Nanobody variants against a bacterial DUF2200 domain-containing protein

Target, a DUF2200 domain-containing protein: MENVIRWHTVYSQKELEEILEKPISYKEFFEKAPQLNKHRILIKGTICGVRVEEVKDPLMREIRYLDKLIDKLARGKPMDKILRN

Starting nanobody (VHH), numbered sequentially along the chain: QVQLVETGGGLVQPGGSLRLSCAASGFTFGPLSMGWARQVPGKGLEWVSYINYRGRALYQSSVKGRFTISRDNAKSTVYLQMNSLKPEDTAVYYCARDLSPFFPPNPLDYFDYWGQGTQVTVSS

Co-folded model of the target and the binder:
Amino acid sequence: MENVIRWHTVYSQKELEEILEKPISYKEFFEKAPQLNKHRILIKGTICGVRVEEVKDPLMREIRYLDKLIDKLARGKPMDKILRN
Amino acid sequence: QVQLVETGGGLVQPGGSLRLSCAASGFTFGPLSMGWARQVPGKGLEWVSYINYRGRALYQSSVKGRFTISRDNAKSTVYLQMNSLKPEDTAVYYCARDLSPFFPPNPLDYFDYWGQGTQVTVSS
């Protein structure tokens, strides 16, 4: 879980642990991220009934990128198959 | 396929206790957050409790101090220990999987898979 989030957002482990202490909106979560990994645009496929690469709204697209990564983690994929494609 | 199966519901007197179990299958359980929601007769669906992948718990104010959520990752199971039960706790209780990695403001919006529910009835 934390490897996926840190790859996507470049949060440090300490920063991520602080964020997990209380509720936060997705908007604030992505706005406070040190940076967004440029390779996230390579994430493709369907999640929640939509194709990630077809989502136009920038915030919703970041959410769907993260959803797709977490879905792959839930399916038991190794990290090298989650983070690169 | 993802499956969540709740057990442990039943009829109990006010002040009594029940322990609900939710057996999860069809996915890697450990890295995901889990929660409980309930459908109260004549009212809407409401969030009850949440446990993140690190084991940190959050509770709705009406159950805090009486209910305890826990998880056993080796058994792919989440539990809800319900103590000091009141007639107002009468509901169908649902186990749910949470895709969100953190405590969202609206937990029900982030449950992507739900169990079938188990009836809890608190009555004399």

All structures and binding outcomes described here are computed predictions, not measurements.

1. The starting nanobody is the first template, and mutating its CDR3 phenylalanine 102 to leucine is predicted to be neutral. Both side chains lie against the target's Ile24, Tyr26 and Phe29, so this hydrophobic patch appears not to require an aromatic partner. Binder Ser100 gains a hydrogen bond to target Tyr26, while binder Arg56 loses its salt bridge to target Glu21. The template is unchanged.

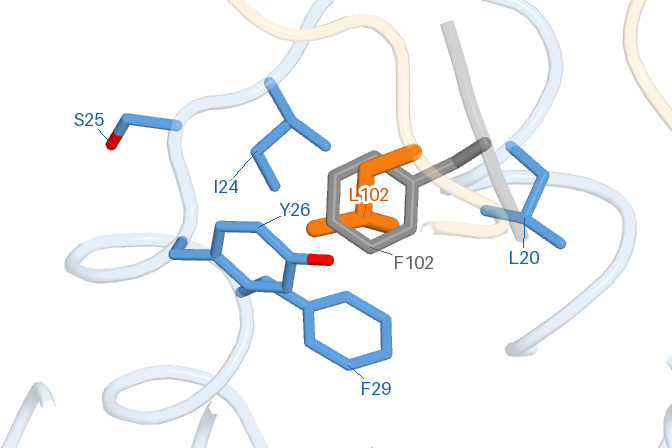
Phenylalanine 102 (gray, old) to leucine (orange, new), with target Leu20, Ile24, Ser25, Tyr26 and Phe29 in blue. These views use one predicted model apiece and draw its polar contacts as dashes; the discussion ignores those that don't recur across predictions.

2. Changing proline 101 to glycine in CDR3 is predicted to be deleterious. The proline ring nestles among the target's Met1, Ile5, Leu66 and Ile70, whereas the glycine candidate cannot be placed reliably on the target. Glycine probably costs both nonpolar surface and loop rigidity. Pro101 stays.

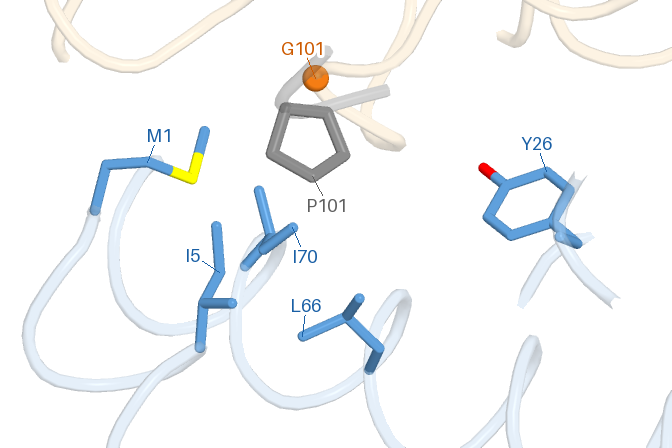
Proline 101 to glycine, with target Met1, Ile5, Tyr26, Leu66 and Ile70.

3. A candidate combining arginine 56 to asparagine in CDR2 with phenylalanine 103 to leucine in CDR3 is predicted to bind better. Asn56 rests against target Glu21 without arginine's salt bridge or its hydrogen bond to that residue's backbone. Leu103 keeps the main-chain hydrogen bond to target Ile24, but contacts Glu21 and Lys22 in place of Pro23. Among other shifts, binder Asn52 gains a hydrogen bond to the backbone of target Leu20, and binder Thr28 loses one to target Gly76. This comparison cannot divide the credit between the mutations, and both enter the template.

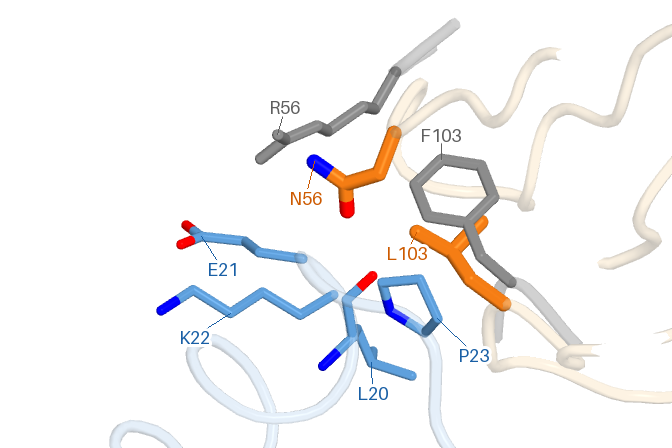
Arginine 56 to asparagine and phenylalanine 103 to leucine, with target Leu20 through Pro23.

4. Mutating arginine 97 to isoleucine in CDR3 is predicted to be strongly deleterious. Arg97 only grazes target Ala74, yet the candidate has no dependable bound arrangement. So slight a contact does not explain the loss, and the arginine may instead support the shape of the loop. It remains in the template.

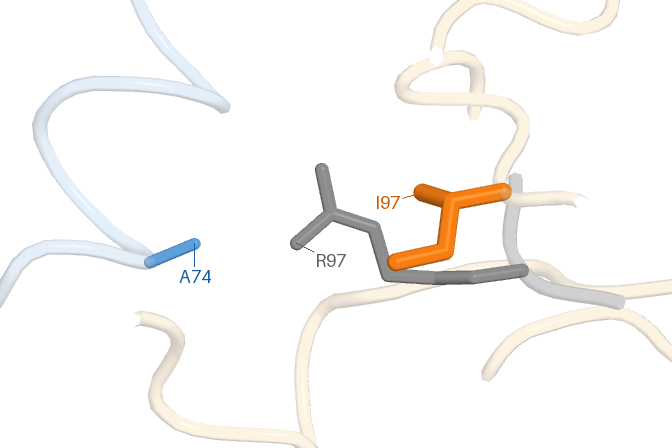
Arginine 97 to isoleucine, with target Ala74.

5. With tyrosine 53 to serine and asparagine 56 to arginine, both in CDR2, the nanobody is predicted to bind worse. Tyr53 covers the target's Met1, Glu2 and Leu20 and hydrogen-bonds to Glu2, while the small serine just reaches Met1. Arg56 restores the salt bridge to target Glu21, and binder Pro105 slips off target Ile24. Losing the ring is a plausible cost, but either mutation could contribute, and neither is kept.

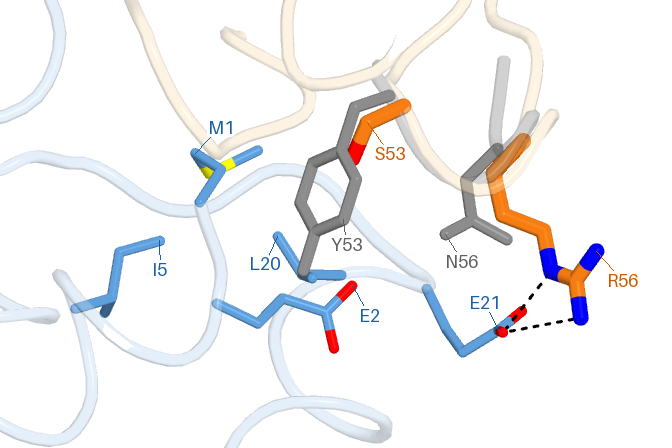
Tyrosine 53 to serine and asparagine 56 to arginine, with target Met1, Glu2, Leu20 and Glu21.

6. Pairing leucine 58 to phenylalanine in CDR2 with leucine 103 to glutamate in CDR3 is predicted to be deleterious. Phe58 meets target Pro23 more loosely than leucine does. Glu103 gives up the main-chain bond to target Ile24 and the packing against Glu21 and Lys22, perhaps because a carboxylate is unwelcome near Glu21. Binder Asn52 and Tyr53 also let go of target Leu20. New contacts, including a salt bridge from binder Arg97 to target Asp71, apparently do not compensate, and the template stands.

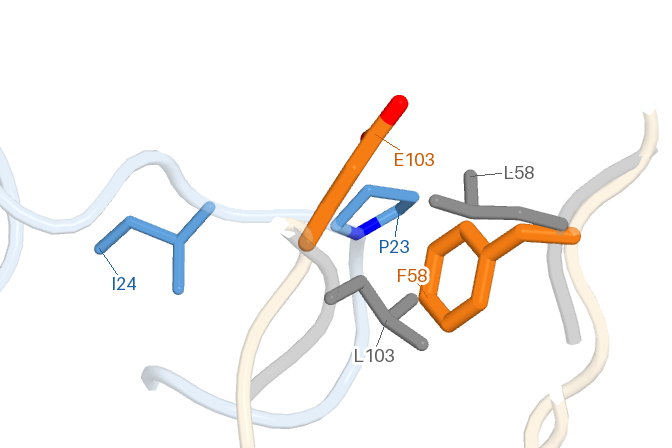
Leucine 58 to phenylalanine and leucine 103 to glutamate, with target Pro23 and Ile24 and the old binder superimposed on the new pose.

7. Proline 105 to asparagine, in CDR3, makes little difference to predicted binding. Proline sits against the target's Ile24 and Ser25, whereas asparagine only brushes these and Pro23. That packing therefore seems to contribute little. The template retains Pro105.

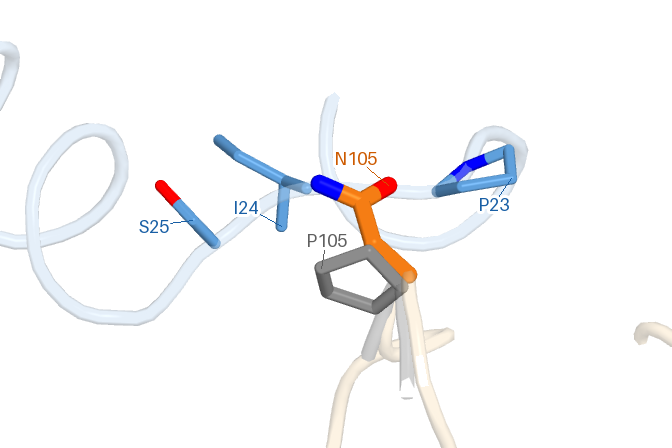
Proline 105 to asparagine, with target Pro23, Ile24 and Ser25.

8. In CDR1, proline 31 to serine is predicted to be neutral. The residue's contact moves from target Met1 to Leu73. Hydrogen bonds appear from binder Thr28 to the Leu73 backbone and from binder Ser100 to target Tyr26, a reminder that added hydrogen bonds need not bring a net gain. The mutation is not carried forward.

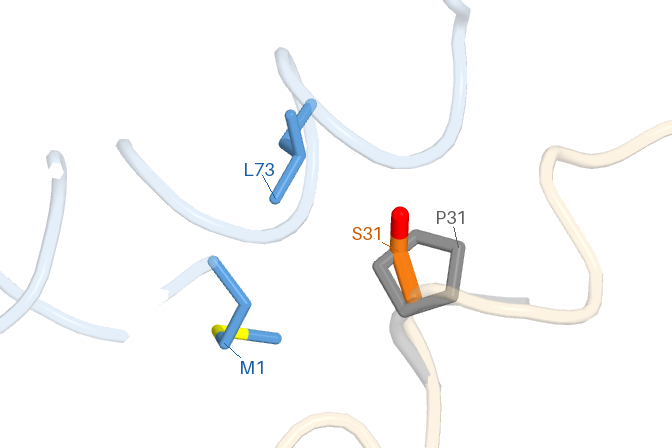
Proline 31 to serine, with target Met1 and Leu73.

9. The candidate carrying tyrosine 53 to lysine is predicted to bind far worse. Tyrosine's contacts with the target's Met1, Glu2 and Leu20 give way to a complex too uncertain to interpret. Lysine might look like a good partner for Glu2, but together with the serine candidate, this result suggests that the site favors a broad ring with a polar tip. Tyr53 is retained.

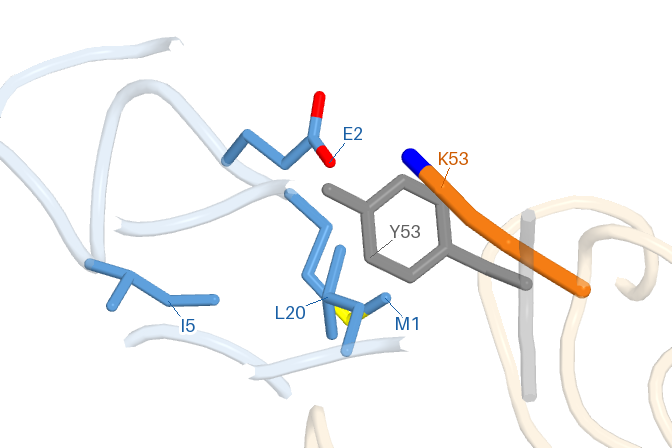
Tyrosine 53 to lysine, with target Met1, Glu2, Ile5 and Leu20.

10. Phenylalanine 102 to leucine, now made alongside Asn56 and Leu103, is predicted to be beneficial. Leucine again holds the target's Ile24, Tyr26 and Phe29, and binder Ser100 again bonds to Tyr26, while binder Pro101 loses touch with target Met1. The local contacts do not explain why the outcome differs from candidate 1, although a smaller neighbor at 103 may let the loop settle differently. Leu102 joins the template.

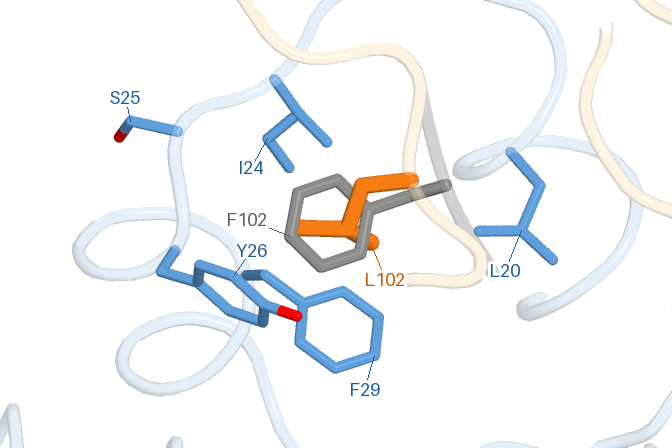
Phenylalanine 102 to leucine, with target Leu20, Ile24, Ser25, Tyr26 and Phe29.

11. On its own, asparagine 56 to arginine is predicted to be deleterious. Arginine adds a salt bridge to the existing contact with target Glu21, but nearby binder Arg54 loses its bridge to target Glu17. The longer side chain may disturb how the rest of CDR2 meets this acidic stretch. Asn56 stays, and the result suggests that it contributes to the gain in candidate 3.

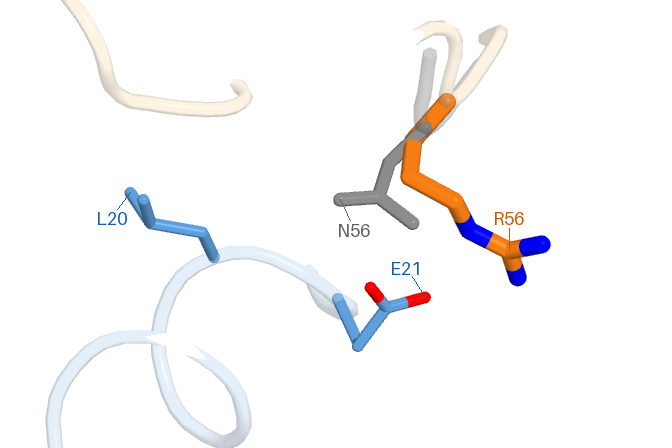
Asparagine 56 to arginine, with target Leu20 and Glu21.

12. Changing asparagine 56 to leucine gives a candidate predicted to bind worse. Leucine leaves target Glu21 for Pro23. The binder also loses the Asn52 hydrogen bond to target Leu20, the Arg54 bridge to target Glu17 and the Leu103 contact with Glu21. Since both arginine and leucine disrupt a neighbor's interactions, compact, polar asparagine seems to suit the loop as a whole, and it is kept.

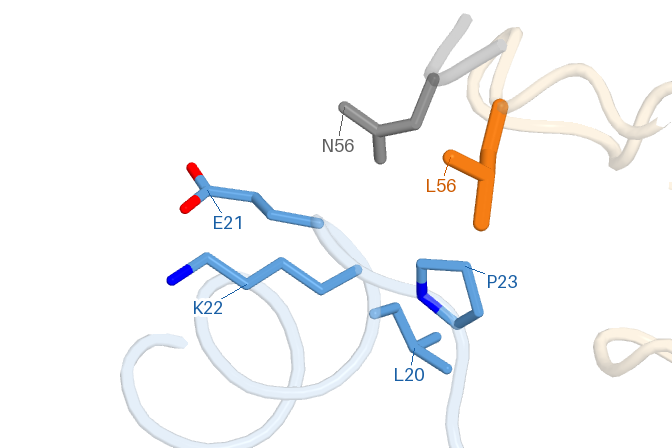
Asparagine 56 to leucine, with target Leu20 through Pro23.

13. Leucine 99 to aspartate, in CDR3, is predicted to be strongly deleterious. Leucine lies along a target helix, against Asp67, Ile70 and Asp71. Aspartate brings a negative charge close to Asp67, so repulsion probably compounds the loss of nonpolar packing. The template keeps Leu99.

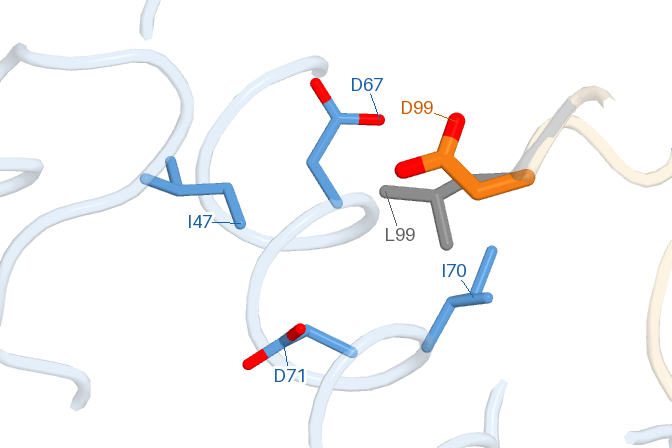
Leucine 99 to aspartate, with target Ile47, Asp67, Ile70 and Asp71.

14. Together, the CDR3 mutations leucine 103 to glutamate and tyrosine 110 to alanine are predicted to make binding far worse. Glu103 again lacks the main-chain bond to target Ile24, and Ala110 cannot maintain tyrosine's contact with target Tyr26. CDR2 loosens around target Leu20, and binder Asp112 approaches the like-charged target Asp71, although binder Arg97 gains a salt bridge there. The loss exceeds that of candidate 6, hinting at a role for the ring at 110 without isolating it. Both mutations are dropped.

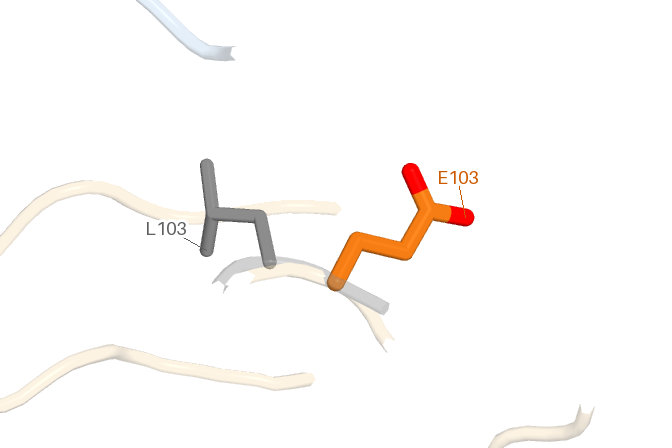
Leucine 103 to glutamate, with the old binder superimposed on the new pose and no target residue near enough to show.

15. Mutating tyrosine 110 to phenylalanine is predicted to be neutral. Either ring leans on target Tyr26, so the binder's hydroxyl appears dispensable here. The template continues with Tyr110.

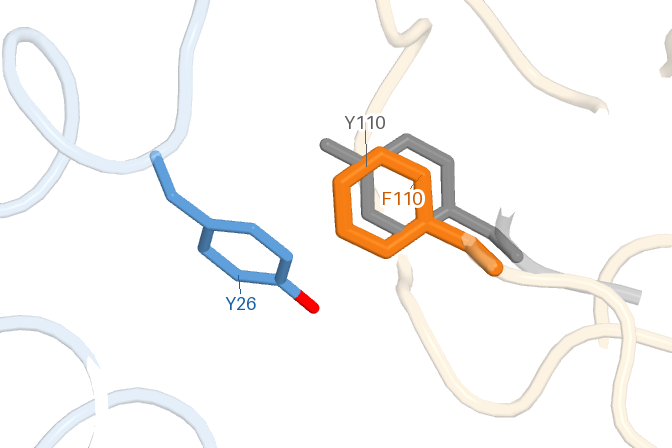
Tyrosine 110 to phenylalanine, with target Tyr26.

16. With proline 31 to valine, the nanobody is predicted to bind better. Valine trades the contact with target Met1 for Leu73 and Ala74 near the end of a helix, and binder Leu99 now reaches target Ile47. Serine also contacts Leu73 without a gain, so valine's branched, nonpolar surface may be what suits this patch. Val31 becomes part of the template.

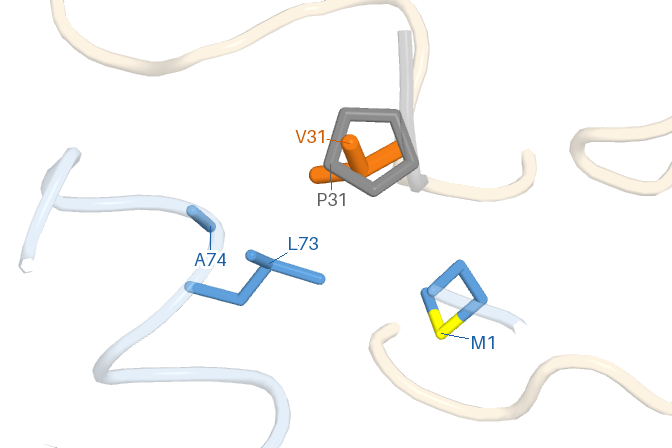
Proline 31 to valine, with target Met1, Leu73 and Ala74.

17. Combining leucine 99 to isoleucine with tyrosine 110 to phenylalanine is predicted to be deleterious. Ile99 still meets the target's Asp67, Ile70 and Asp71 but no longer Ile47, while Phe110 stays against target Tyr26. Because Phe110 alone is neutral on the previous template, isoleucine's different branching is the likelier cause, though it is not tested separately. Neither mutation is adopted.

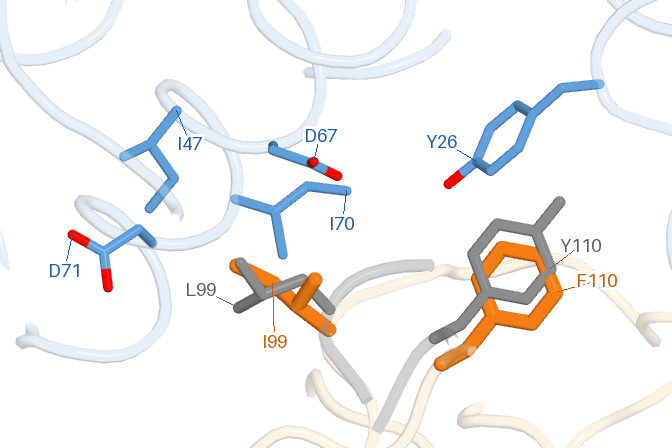
Leucine 99 to isoleucine and tyrosine 110 to phenylalanine, with target Tyr26, Ile47, Asp67, Ile70 and Asp71.

18. Aspartate 98 to serine, in CDR3, is predicted to be beneficial. Neither residue touches the target consistently, so contacts offer no explanation. Removing a negative charge might ease the approach to the target's Asp67 and Asp71, or it might alter the loop's preferred shape. Ser98 enters the template.

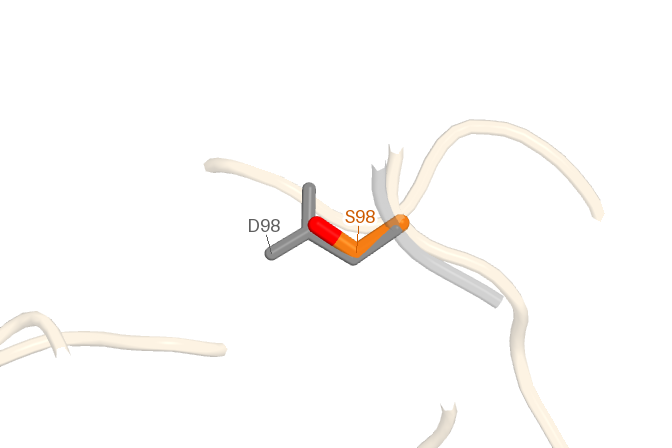
Aspartate 98 to serine, with no target residue near enough to show.

Candidate 18 is the best overall. It is predicted to bind far better than the starting nanobody, and its interface is modelled with confidence. It carries proline 31 to valine, arginine 56 to asparagine, aspartate 98 to serine, phenylalanine 102 to leucine and phenylalanine 103 to leucine.

Final sequence: QVQLVETGGGLVQPGGSLRLSCAASGFTFGVLSMGWARQVPGKGLEWVSYINYRGNALYQSSVKGRFTISRDNAKSTVYLQMNSLKPEDTAVYYCARSLSPLLPPNPLDYFDYWGQGTQVTVSS

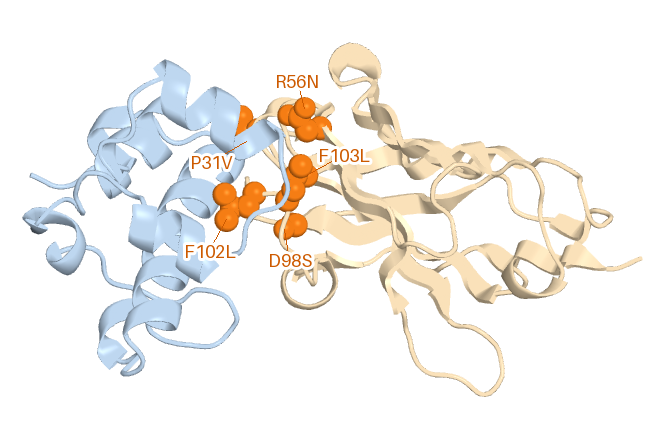
The final complex, with the target in pale blue, the binder in pale orange and side chains that differ from the start as orange spheres.

Against this target, the predictions favor a largely nonpolar CDR3 with well-matched shapes. Leu99 spans target Ile47 and the helix around Ile70, rigid Pro101 fits against target Ile5, Leu66 and Ile70, and Leu102 meets target Ile24, Tyr26 and Phe29. Leucine at 103 preserves the main-chain bond to target Ile24. Target Tyr26 takes a hydrogen bond from Ser100 and a ring, tyrosine or phenylalanine, at 110. Arg97 and Ser98 are preferred despite little or no direct contact, while position 105 tolerates asparagine.

In CDR2, the predictions favor aromatic Tyr53, positive Arg54 facing target Glu2 and Glu17, Asn52 bonded to the backbone of target Leu20, and a compact, polar asparagine at 56. In CDR1, they favor a small hydrophobic valine at 31 against target Leu73 and Ala74, with binder Thr28 and Leu32 also holding Ala74.

They disfavor aspartate at 98 or 99, glycine at 101, isoleucine at 97, lysine at 53, and arginine or leucine at 56. Glutamate at 103, serine at 53, phenylalanine at 58, isoleucine at 99 and alanine at 110 are suspect too, though each appears only alongside another mutation. An added salt bridge does not by itself improve predicted binding, and a mutation that is neutral on one template can be beneficial on another.